The binder covered a surface of the target, a cysteine-rich repeat protein from Roseibium, made up of largely nonpolar helical segments and neighbouring loops, one of them rich in glycine and basic residues. The binder itself was a helical miniprotein of 93 residues.

Target sequence: MQILRLLSTILAIGTFWIFADASTPAHADMMAACKSEIESKCNGVRKGRGRIAACLYAHPNSLSANCASEVEKLSNSRTTKAVIPSGVWKLSGSQYEGDLIKACGGDARKLCPGVSGNNRNLACLYSRSNQISGTCKQTAEAVMKLLR

Starting binder sequence: MSPEERLIRRVAKRLGIPPEELRKELENAKNGREQAEAFLRVLKRVIKERGLEGTEEAKRRKATIAIIAEHLLAGGTITKKFVEFVEWFYIPD

A model of the two together, with the target as the first chain:
């Protein structure tokens, strides 16, 4: 009984110190940390709507350690996940995987070379939605709507 | 222009309101918590007045304001780097 109370008190103190020390939780450093990767892997991706974040998520093995840390913070944020259509996170294992692969496989090979995984391929295609074929775009939009 | 004014203009454009409406909500905010509350009040008013509840666009606007509010509630300030982050990742050109 007393040991459990002591452990709970220690966790609360530790949580308070972490929160009190977070004077500038830094989404602000992502631009500097990921500038090279944005320019090399996300060239032509339009700003906003989570598109650059989705592009970086799609290329985990191309990120420097600092950039990967920033992308991981965004990938674990509920607010970041909400800006990107939830179908990006839910595609793998869904009944729509095959339909997306059929409609978008060519676009993925052309625009997303070296991207592994169906969620990451959909993230890459989402980030480049102004560059994909009409068939892929229609299918991807329908699948993302169905996977809400 | 200051980072705060830059953010006000970008968010006001995103919400479809005059920048003055947002600036007025922020002018008496004395700390990050009050700034976060001002952003959230304006968002709630816009969504209600325009009947945007439940739309995908409203969901994305909520996410943009939430990231600003989370930053401010965690003790962050409105710096040039933060405003650039919001512009690059959340607010369309």
């Amino acid at each position: 009984m007393q040991i459990l109370r002591l452990l709970s008190t220690i966790l609360a103190i530790g949580t308070f110190w972490i929160f009190a020390d977070a004077s500038t939780p830094a989404h602000a450093d992502m631009m500097a940390a990921c500038k090279s990767e944005i320019e090399s892997k996300c060239n032509g991706v339009r700003k906003g709507r989570g598109r650059i974040a989705a592009c970086l998520y799609a290329h985990p093995n191309s990120l420097s350690a600092n950039c990967a840390s920033e992308v991981e913070k965004l990938s674990n944020s509920r607010t970041t996940k909400a800006v990107i259509p939830s179908g990006v996170w839910k595609l793998s294992g869904s009944q729509y995987e095959g339909d997306l692969i059929k409609a978008c496989g060519g676009d993925a090979r052309k625009l997303c070379p070296g991207v592994s995984g169906n969620n990451r391929n959909l993230a890459c295609l989402y980030s480049r939605s102004n560059q994909i074929s009409g068939t892929c775009k229609q299918t991807a939009e329908a699948v993302m709507k169905l996977l809400r | 222009m200051s980072p705060e004014e830059r953010l006000i203009r970008r968010v006001a454009k995103r919400l479809g309101i005059p920048p003055e409406e947002l600036r007025k909500e922020l002018e008496n905010a004395k700390n990050g918590r009050e700034q976060a509350e001002a952003f959230l009040r304006v968002l709630k008013r816009v969504i209600k007045e325009r009947g945007l509840e439940g739309t995908e666009e409203a969901k994305r606007r909520k996410a943009t304001i939430a990231i600003i509010a989370e930053h401010l509630l965690a003790g962050g300030t409105i710096t040039k780097k933060f405003v650039e982050f919001v512009e690059w990742f959340y607010i369309p050109d």

The helical part of the surface included target His27 to Met31, Ile52, Ala53, Leu74 and Thr79 to Val83, and the basic loop ran from Val45 to Gly50. All structures and changes in binding were computed, not measured. Each candidate was made from, and compared with, the best design up to that point, termed the current lead.

## Candidate 1: I67E

I67E, compared with the starting design, was predicted to enhance affinity for the target. The starting design could not be placed reliably on the target, whereas the new Glu67, in binder helix 4, lay against target His27 and Thr79 and hydrogen-bonded to both. A carboxylate can accept hydrogen bonds that isoleucine cannot, which probably helped to anchor the helix. This candidate became the current lead.

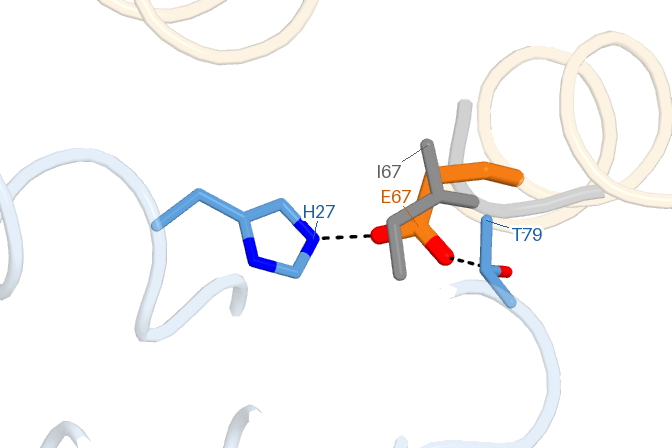
I67E, with the old side chain in gray, the new one in orange and target His27 and Thr79 in blue. Only one of the repeated predictions is pictured each time, with dashes for its possible hydrogen bonds; the text counts only contacts that most of the models share.

## Candidate 2: F85S+E87L

In the prediction, F85S+E87L rendered the binder far less sticky toward the target. In binder helix 5, Phe85 had rested against target His27 and Leu74, while Glu87 had only grazed target Lys47 and Gly48. The mutant had no dependable binding geometry. Exchanging an interfacial ring for a small polar group was the likelier cause, although the mutations were not tested separately. Neither was kept.

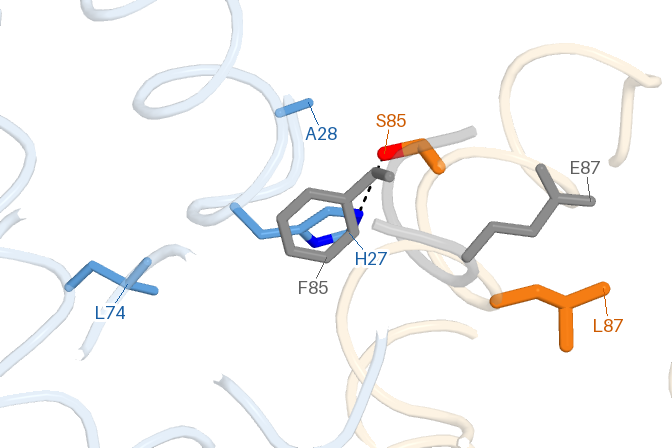
F85S+E87L, shown with target His27, Ala28 and Leu74.

## Candidate 3: R10K

In the model, R10K appeared to leave the binder no better or worse at binding the target. Neither arginine nor lysine at this position in binder helix 1 made a persistent target contact, and the exchange conserved the positive charge. The current lead was unchanged.

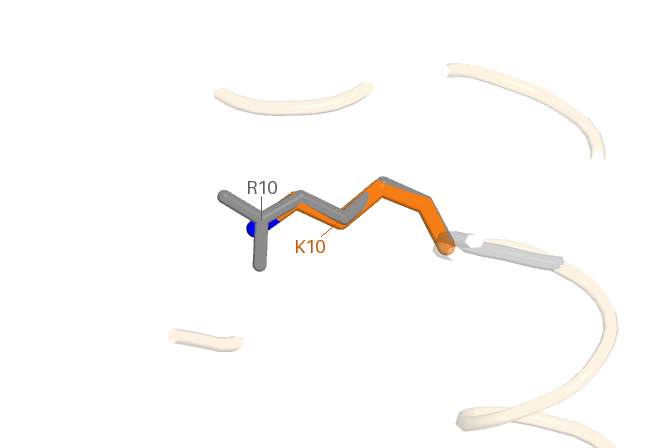
R10K, with the old binder superposed on the new pose and no target residue near enough to be drawn.

## Candidate 4: K81E+F89M

K81E+F89M was computed to be strongly favorable for binding. In binder helix 5, Phe89 had contacted target Met30, Met31, Ile52, Ala53 and Leu74, with a main-chain hydrogen bond to Gly50. Met89 instead lay against target Gly50, Ile52, Ala53, Leu74 and Thr80, and its backbone bonded to those of both Arg49 and Gly50. Binder Glu81 only brushed target Ala28, on which Lys81 had rested.

The binder also shifted. Its His71 and Phe85 gained contacts with target Ala26 and Ala28, respectively, and its Arg60 approached the like-charged target Arg49. Binder Glu56 and Ala63 parted from target Arg148 and Thr79, and binder Tyr90 lost its backbone bond to target Arg49. The flexible methionine may have allowed a closer fit against the target loop, but its effect was not isolated. Both mutations were carried forward.

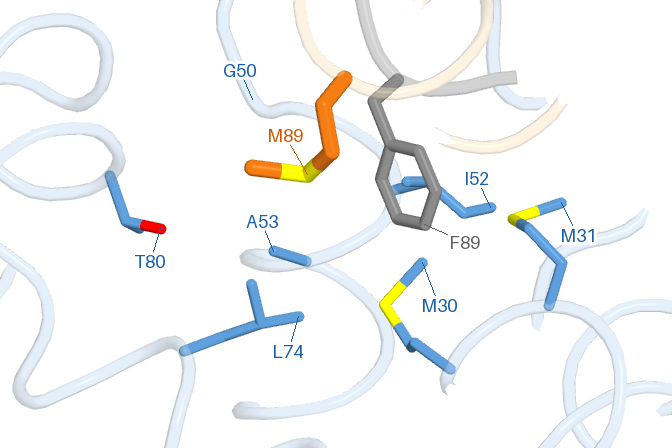
F89M, shown with target Met30, Met31, Gly50, Ile52, Ala53, Leu74 and Thr80.

## Candidate 5: R60H

R60H, compared with the current lead, was predicted to enhance affinity. Arg60, in binder helix 4, had pressed a positive charge against target Arg49. His60 hydrogen-bonded to that arginine and also contacted target Val83. The smaller, mostly neutral side chain presumably relieved repulsion, outweighing the loss of a salt bridge between binder Asp93 and target Arg46. The mutation was retained.

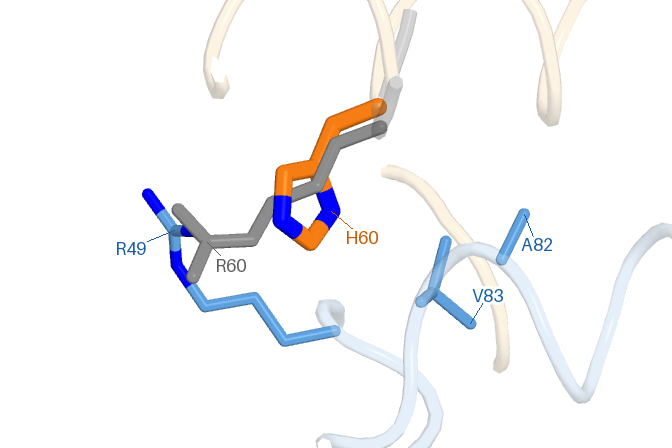
R60H, shown with target Arg49, Ala82 and Val83.

## Candidate 6: E67D

As modelled, E67D rendered the binder no more or less sticky. In this comparison, binder Glu67 hydrogen-bonded to target Thr79, while Asp67 bonded to both Thr79 and His27. Gains elsewhere, including the salt bridge from binder Asp93 to target Arg46, came with losses such as the contact of binder Tyr90 with target Thr79. Either length of acidic side chain seemed to serve, and Glu67 stayed in the current lead.

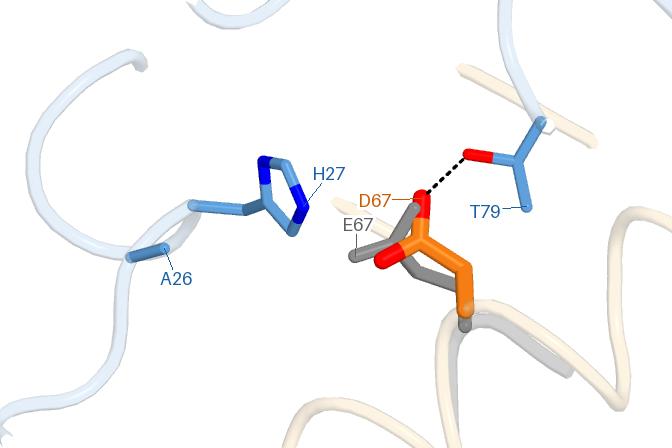
E67D, shown with target Ala26, His27 and Thr79.

## Candidate 7: E37D

In the model, E37D appeared to leave binding about as it was. Neither acidic residue engaged the target consistently from this site in binder helix 3. New contacts elsewhere, from binder Glu67 and His71 to target His27 and Pro25, brought no evident benefit, and the mutation was not adopted.

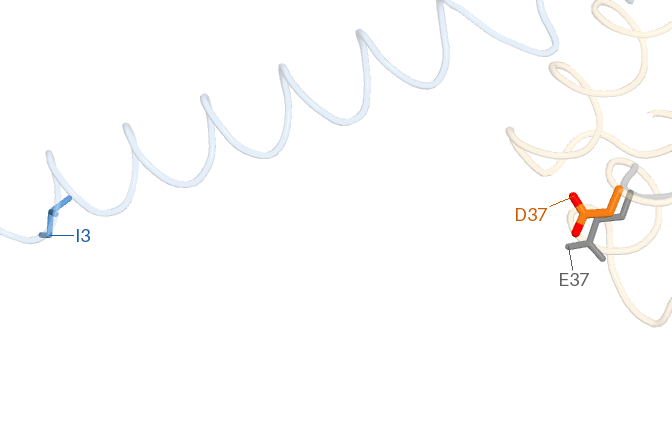
E37D, shown with target Ile3.

## Candidate 8: A63Y

A63Y was predicted to be unfavorable for binding. Ala63, in binder helix 4, had lightly touched target Thr79, Ala82 and Val83. Tyr63 made fuller contact with Ala82 and Val83, but binder Lys59 and His60 lost their hold on those same residues. Target Thr79 also lost its hydrogen bond from binder Glu67, while gaining one from Glu70. The bulky ring probably displaced its neighbours from useful contacts, and alanine was kept.

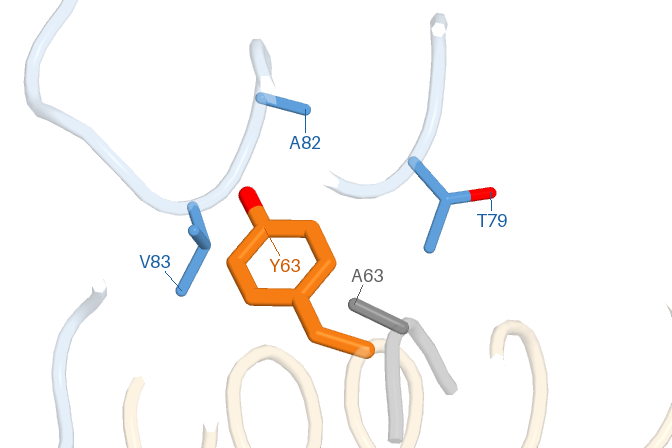
A63Y, shown with target Thr79, Ala82 and Val83.

## Candidate 9: W88Y+M89F

In the prediction, W88Y+M89F rendered the binder much less sticky. In binder helix 5, Tyr88 preserved the tryptophan's contacts with target Met31, Lys47 and Ile52 and its backbone bond to Gly48, and added Ile38. Binder Phe89 reached target Met30, Leu56 and Leu74, but gave up packing with Gly50 and Thr80 and the backbone bond to Arg49. Binder Arg14 also neared the like-charged target Arg49, and binder Pro92 left target Gly48. A poorer fit along the target loop would agree with candidate 4, though the smaller ring at position 88 may have contributed. The pair was discarded.

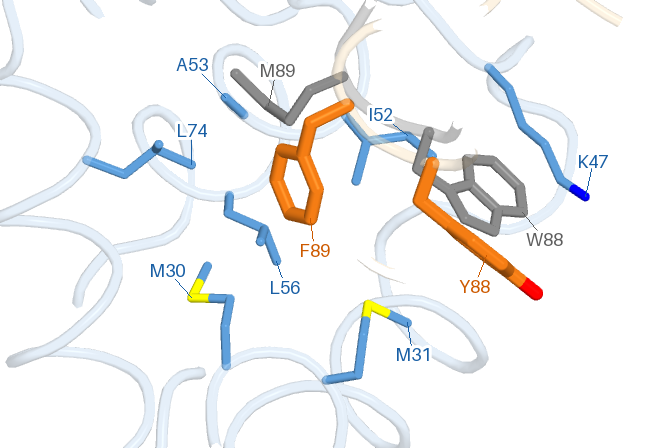
W88Y+M89F, shown with target Met30, Met31, Lys47, Ile52, Ala53, Leu56 and Leu74.

## Candidate 10: K44A

In the model, K44A appeared to leave the binder neither better nor worse at binding. This position in binder helix 3 had no lasting target contact with either side chain. A salt bridge between binder Glu70 and target Arg78 disappeared at no apparent cost. The current lead kept Lys44.

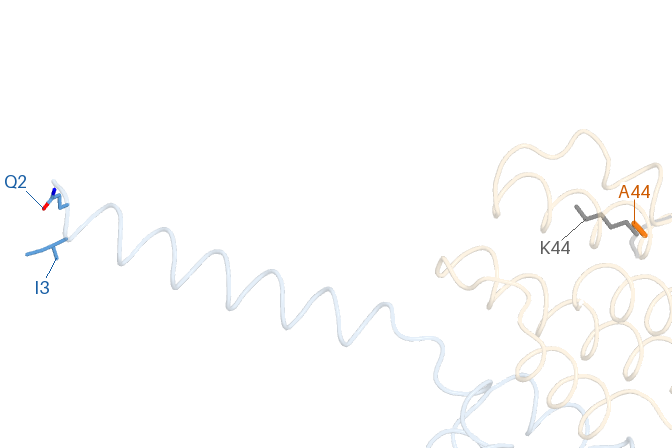
K44A, shown with target Gln2 and Ile3.

## Candidate 11: Y90L

Y90L was computed to be strongly unfavorable for binding. Tyr90, in binder helix 5, had lain across target Thr79 and Val83 and hydrogen-bonded to Thr79. With leucine, no reliable complex was obtained. The branched side chain lacks both the flat ring and the hydroxyl, and either loss could have mattered on this evidence alone. The mutation was rejected.

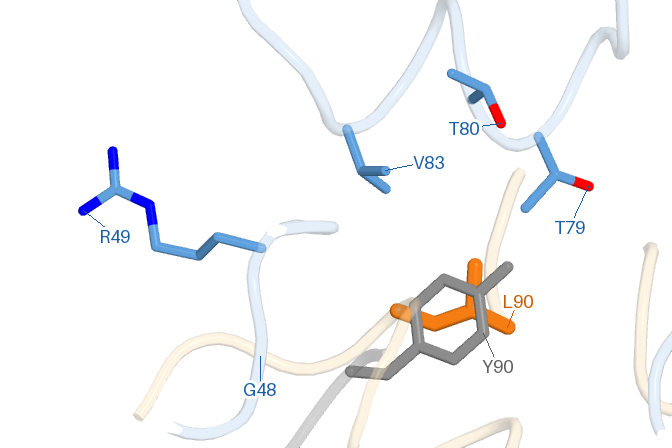
Y90L, shown with target Gly48, Arg49, Thr79, Thr80 and Val83.

## Candidate 12: E70Y+Y90F

E70Y+Y90F, relative to the current lead, was predicted to enhance affinity. In binder helix 4, position 70 exchanged a salt bridge with target Arg78 for packing against target Ile18. Binder Phe90 still covered target Thr79 and Val83, without the hydrogen bond. Binder Lys62 gained a contact with target Ile13, while binder His60 lost its hydrogen bond to target Arg49. Taken with Y90L, this suggested that the ring at position 90 mattered more than the hydroxyl. The gain could not be assigned to either mutation, and both were carried forward.

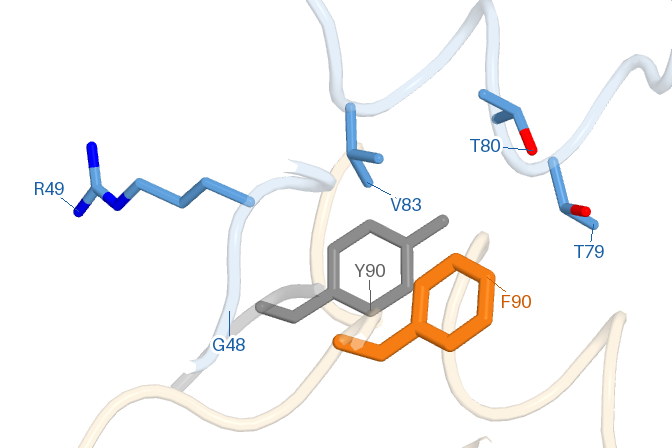
Y90F, shown with target Gly48, Arg49, Thr79, Thr80 and Val83.

## Candidate 13: P92A

As modelled, P92A rendered the binder far less sticky. Pro92, in the binder's C-terminal loop, had sat against target Gly48, whereas Ala92 only skimmed target Lys47 and Gly48. The adjacent binder Asp93 also lost contact with target Lys47. Proline restricts the backbone and may have held the tail against the target loop. It remained in the current lead.

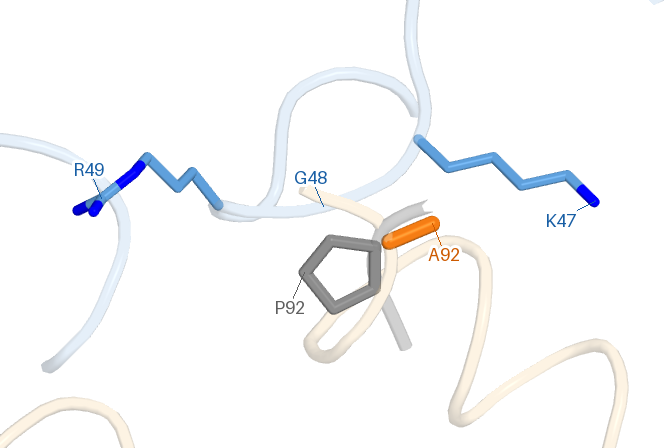
P92A, shown with target Lys47, Gly48 and Arg49.

## Candidate 14: L73F+F90Y

In the model, L73F+F90Y appeared to leave the binder much worse at binding. Position 73, in binder helix 4, had no stable target contact before or after. Binder Tyr90 kept contact with target Thr79 and Val83 and added hydrogen bonds to Thr80 and the Arg49 backbone. However, the binder moved, and its Lys62, Tyr70 and Phe82 separated from target Ile13, Ile18 and Ala28, respectively. Target Arg49 gained a salt bridge with binder Glu57 but also came near binder Arg14.

Because earlier leads had accommodated Tyr90, the larger Phe73 may have disturbed the binder's own packing, although this was not tested alone. Neither mutation was kept.

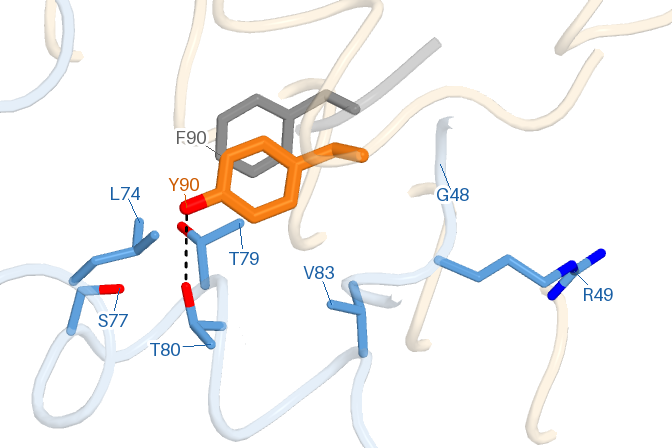
F90Y, shown with target Gly48, Arg49, Leu74, Ser77, Thr79, Thr80 and Val83.

## Candidate 15: F82V

F82V was predicted to be highly unfavorable for binding. Phe82, in binder helix 5, had rested on target Ala28, and the valine variant could not be positioned with confidence. That modest contact did not fully explain so large an effect. The shorter, β-branched valine may also have weakened the helix or its packing within the binder. Phe82 was retained.

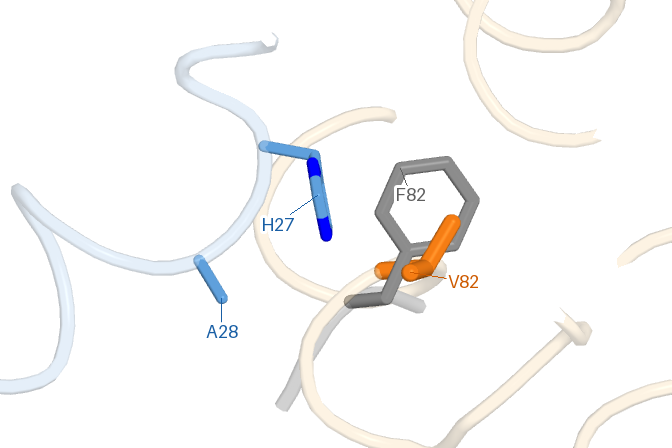
F82V, shown with target His27 and Ala28.

## Candidate 16: E67A+M89S

E67A+M89S, compared with the current lead, was predicted to reduce affinity sharply. Binder Glu67 had hydrogen-bonded to target His27 and Thr79, and binder Met89 had lain among target Gly50, Ile52, Ala53, Leu74 and Thr80. The mutant had no well-defined placement. Alanine cannot form those hydrogen bonds and serine offers little nonpolar surface, so either mutation or both could have been responsible. The pair was dropped.

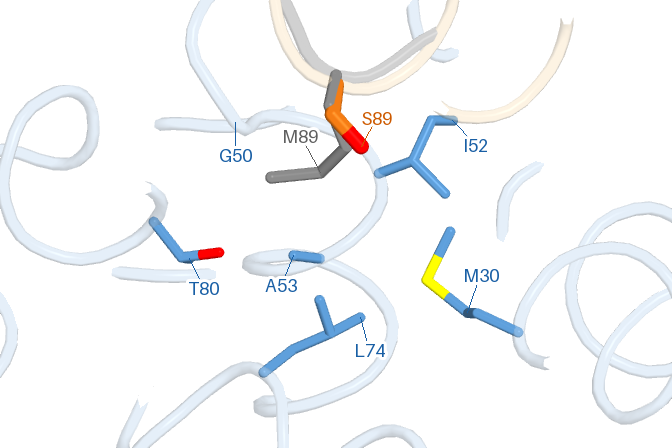
M89S, shown with target Met30, Gly50, Ile52, Ala53, Leu74 and Thr80.

## Candidate 17: E67P

In the prediction, E67P rendered the binder far less sticky. The carboxylate that had linked the binder to target His27 and Thr79 was removed, and no trustworthy arrangement of the complex emerged. Proline also lacks a backbone amide hydrogen and may have distorted binder helix 4. The current lead was unchanged.

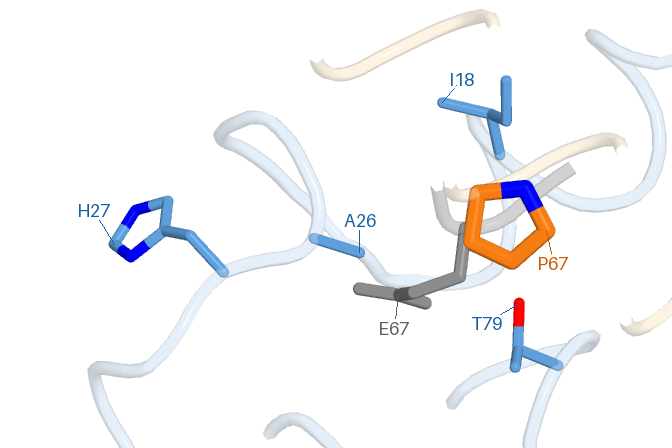
E67P, shown with target Ile18, Ala26, His27 and Thr79.

## Candidate 18: K44R

In the model, K44R appeared to leave the binder no better or worse at binding. Like lysine and alanine at this site in binder helix 3, arginine made no sustained target contact. Binder Lys62 lost touch with target Ile13 without evident penalty. The mutation was not adopted.

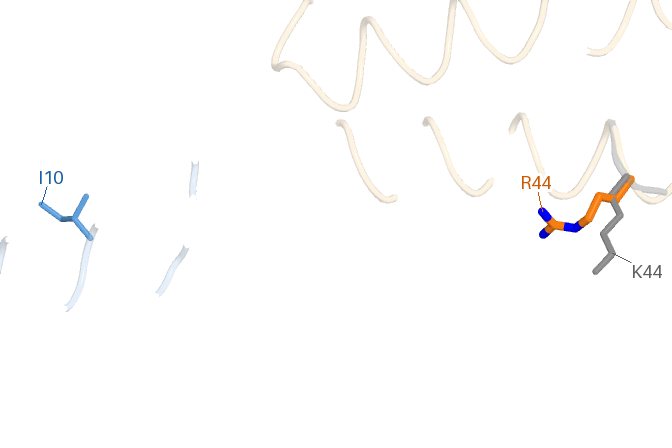
K44R, shown with target Ile10.

## Final design

The best design overall was candidate 12, which carried R60H+I67E+E70Y+K81E+F89M+Y90F. It was predicted to bind far better than the starting design, and its interface was modelled with confidence.

Final binder sequence: MSPEERLIRRVAKRLGIPPEELRKELENAKNGREQAEAFLRVLKRVIKERGLEGTEEAKHRKATIAEIAYHLLAGGTITKEFVEFVEWMFIPD

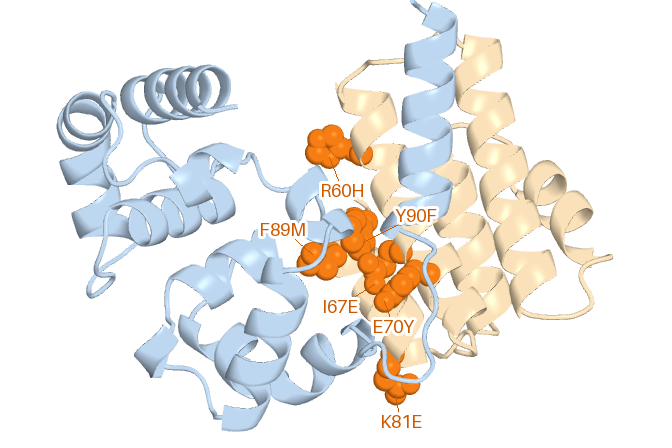
The whole final complex, with the target in pale blue, the binder in pale orange and the side chains that differ from the start as orange spheres.

## What the target wanted from a binder

The predictions favored an interface carried by binder helices 4 and 5 and the tail. In helix 5, they favored large nonpolar side chains: Phe82 and Phe85 around target Ala28, Trp88 and Met89 together around target Ile52, and an aromatic ring at position 90 over target Thr79 and Val83. The target's glycine-rich loop was met by backbone hydrogen bonds from binder positions 88 and 89 and by proline at 92.

In helix 4, they favored an acidic residue at 67 facing target His27 and Thr79, histidine over arginine at 60 near target Arg49, and a small residue at 63. Binder Tyr70 and Glu81 were supported only as members of pairs, and the substitutions tried at 10, 37 and 44 made little difference.

The features to avoid, by these predictions, were positive charge close to target Arg49, bulk at binder position 63, removal of the carboxylate at 67 or the proline at 92, and replacement of the interfacial rings of helix 5 by smaller side chains.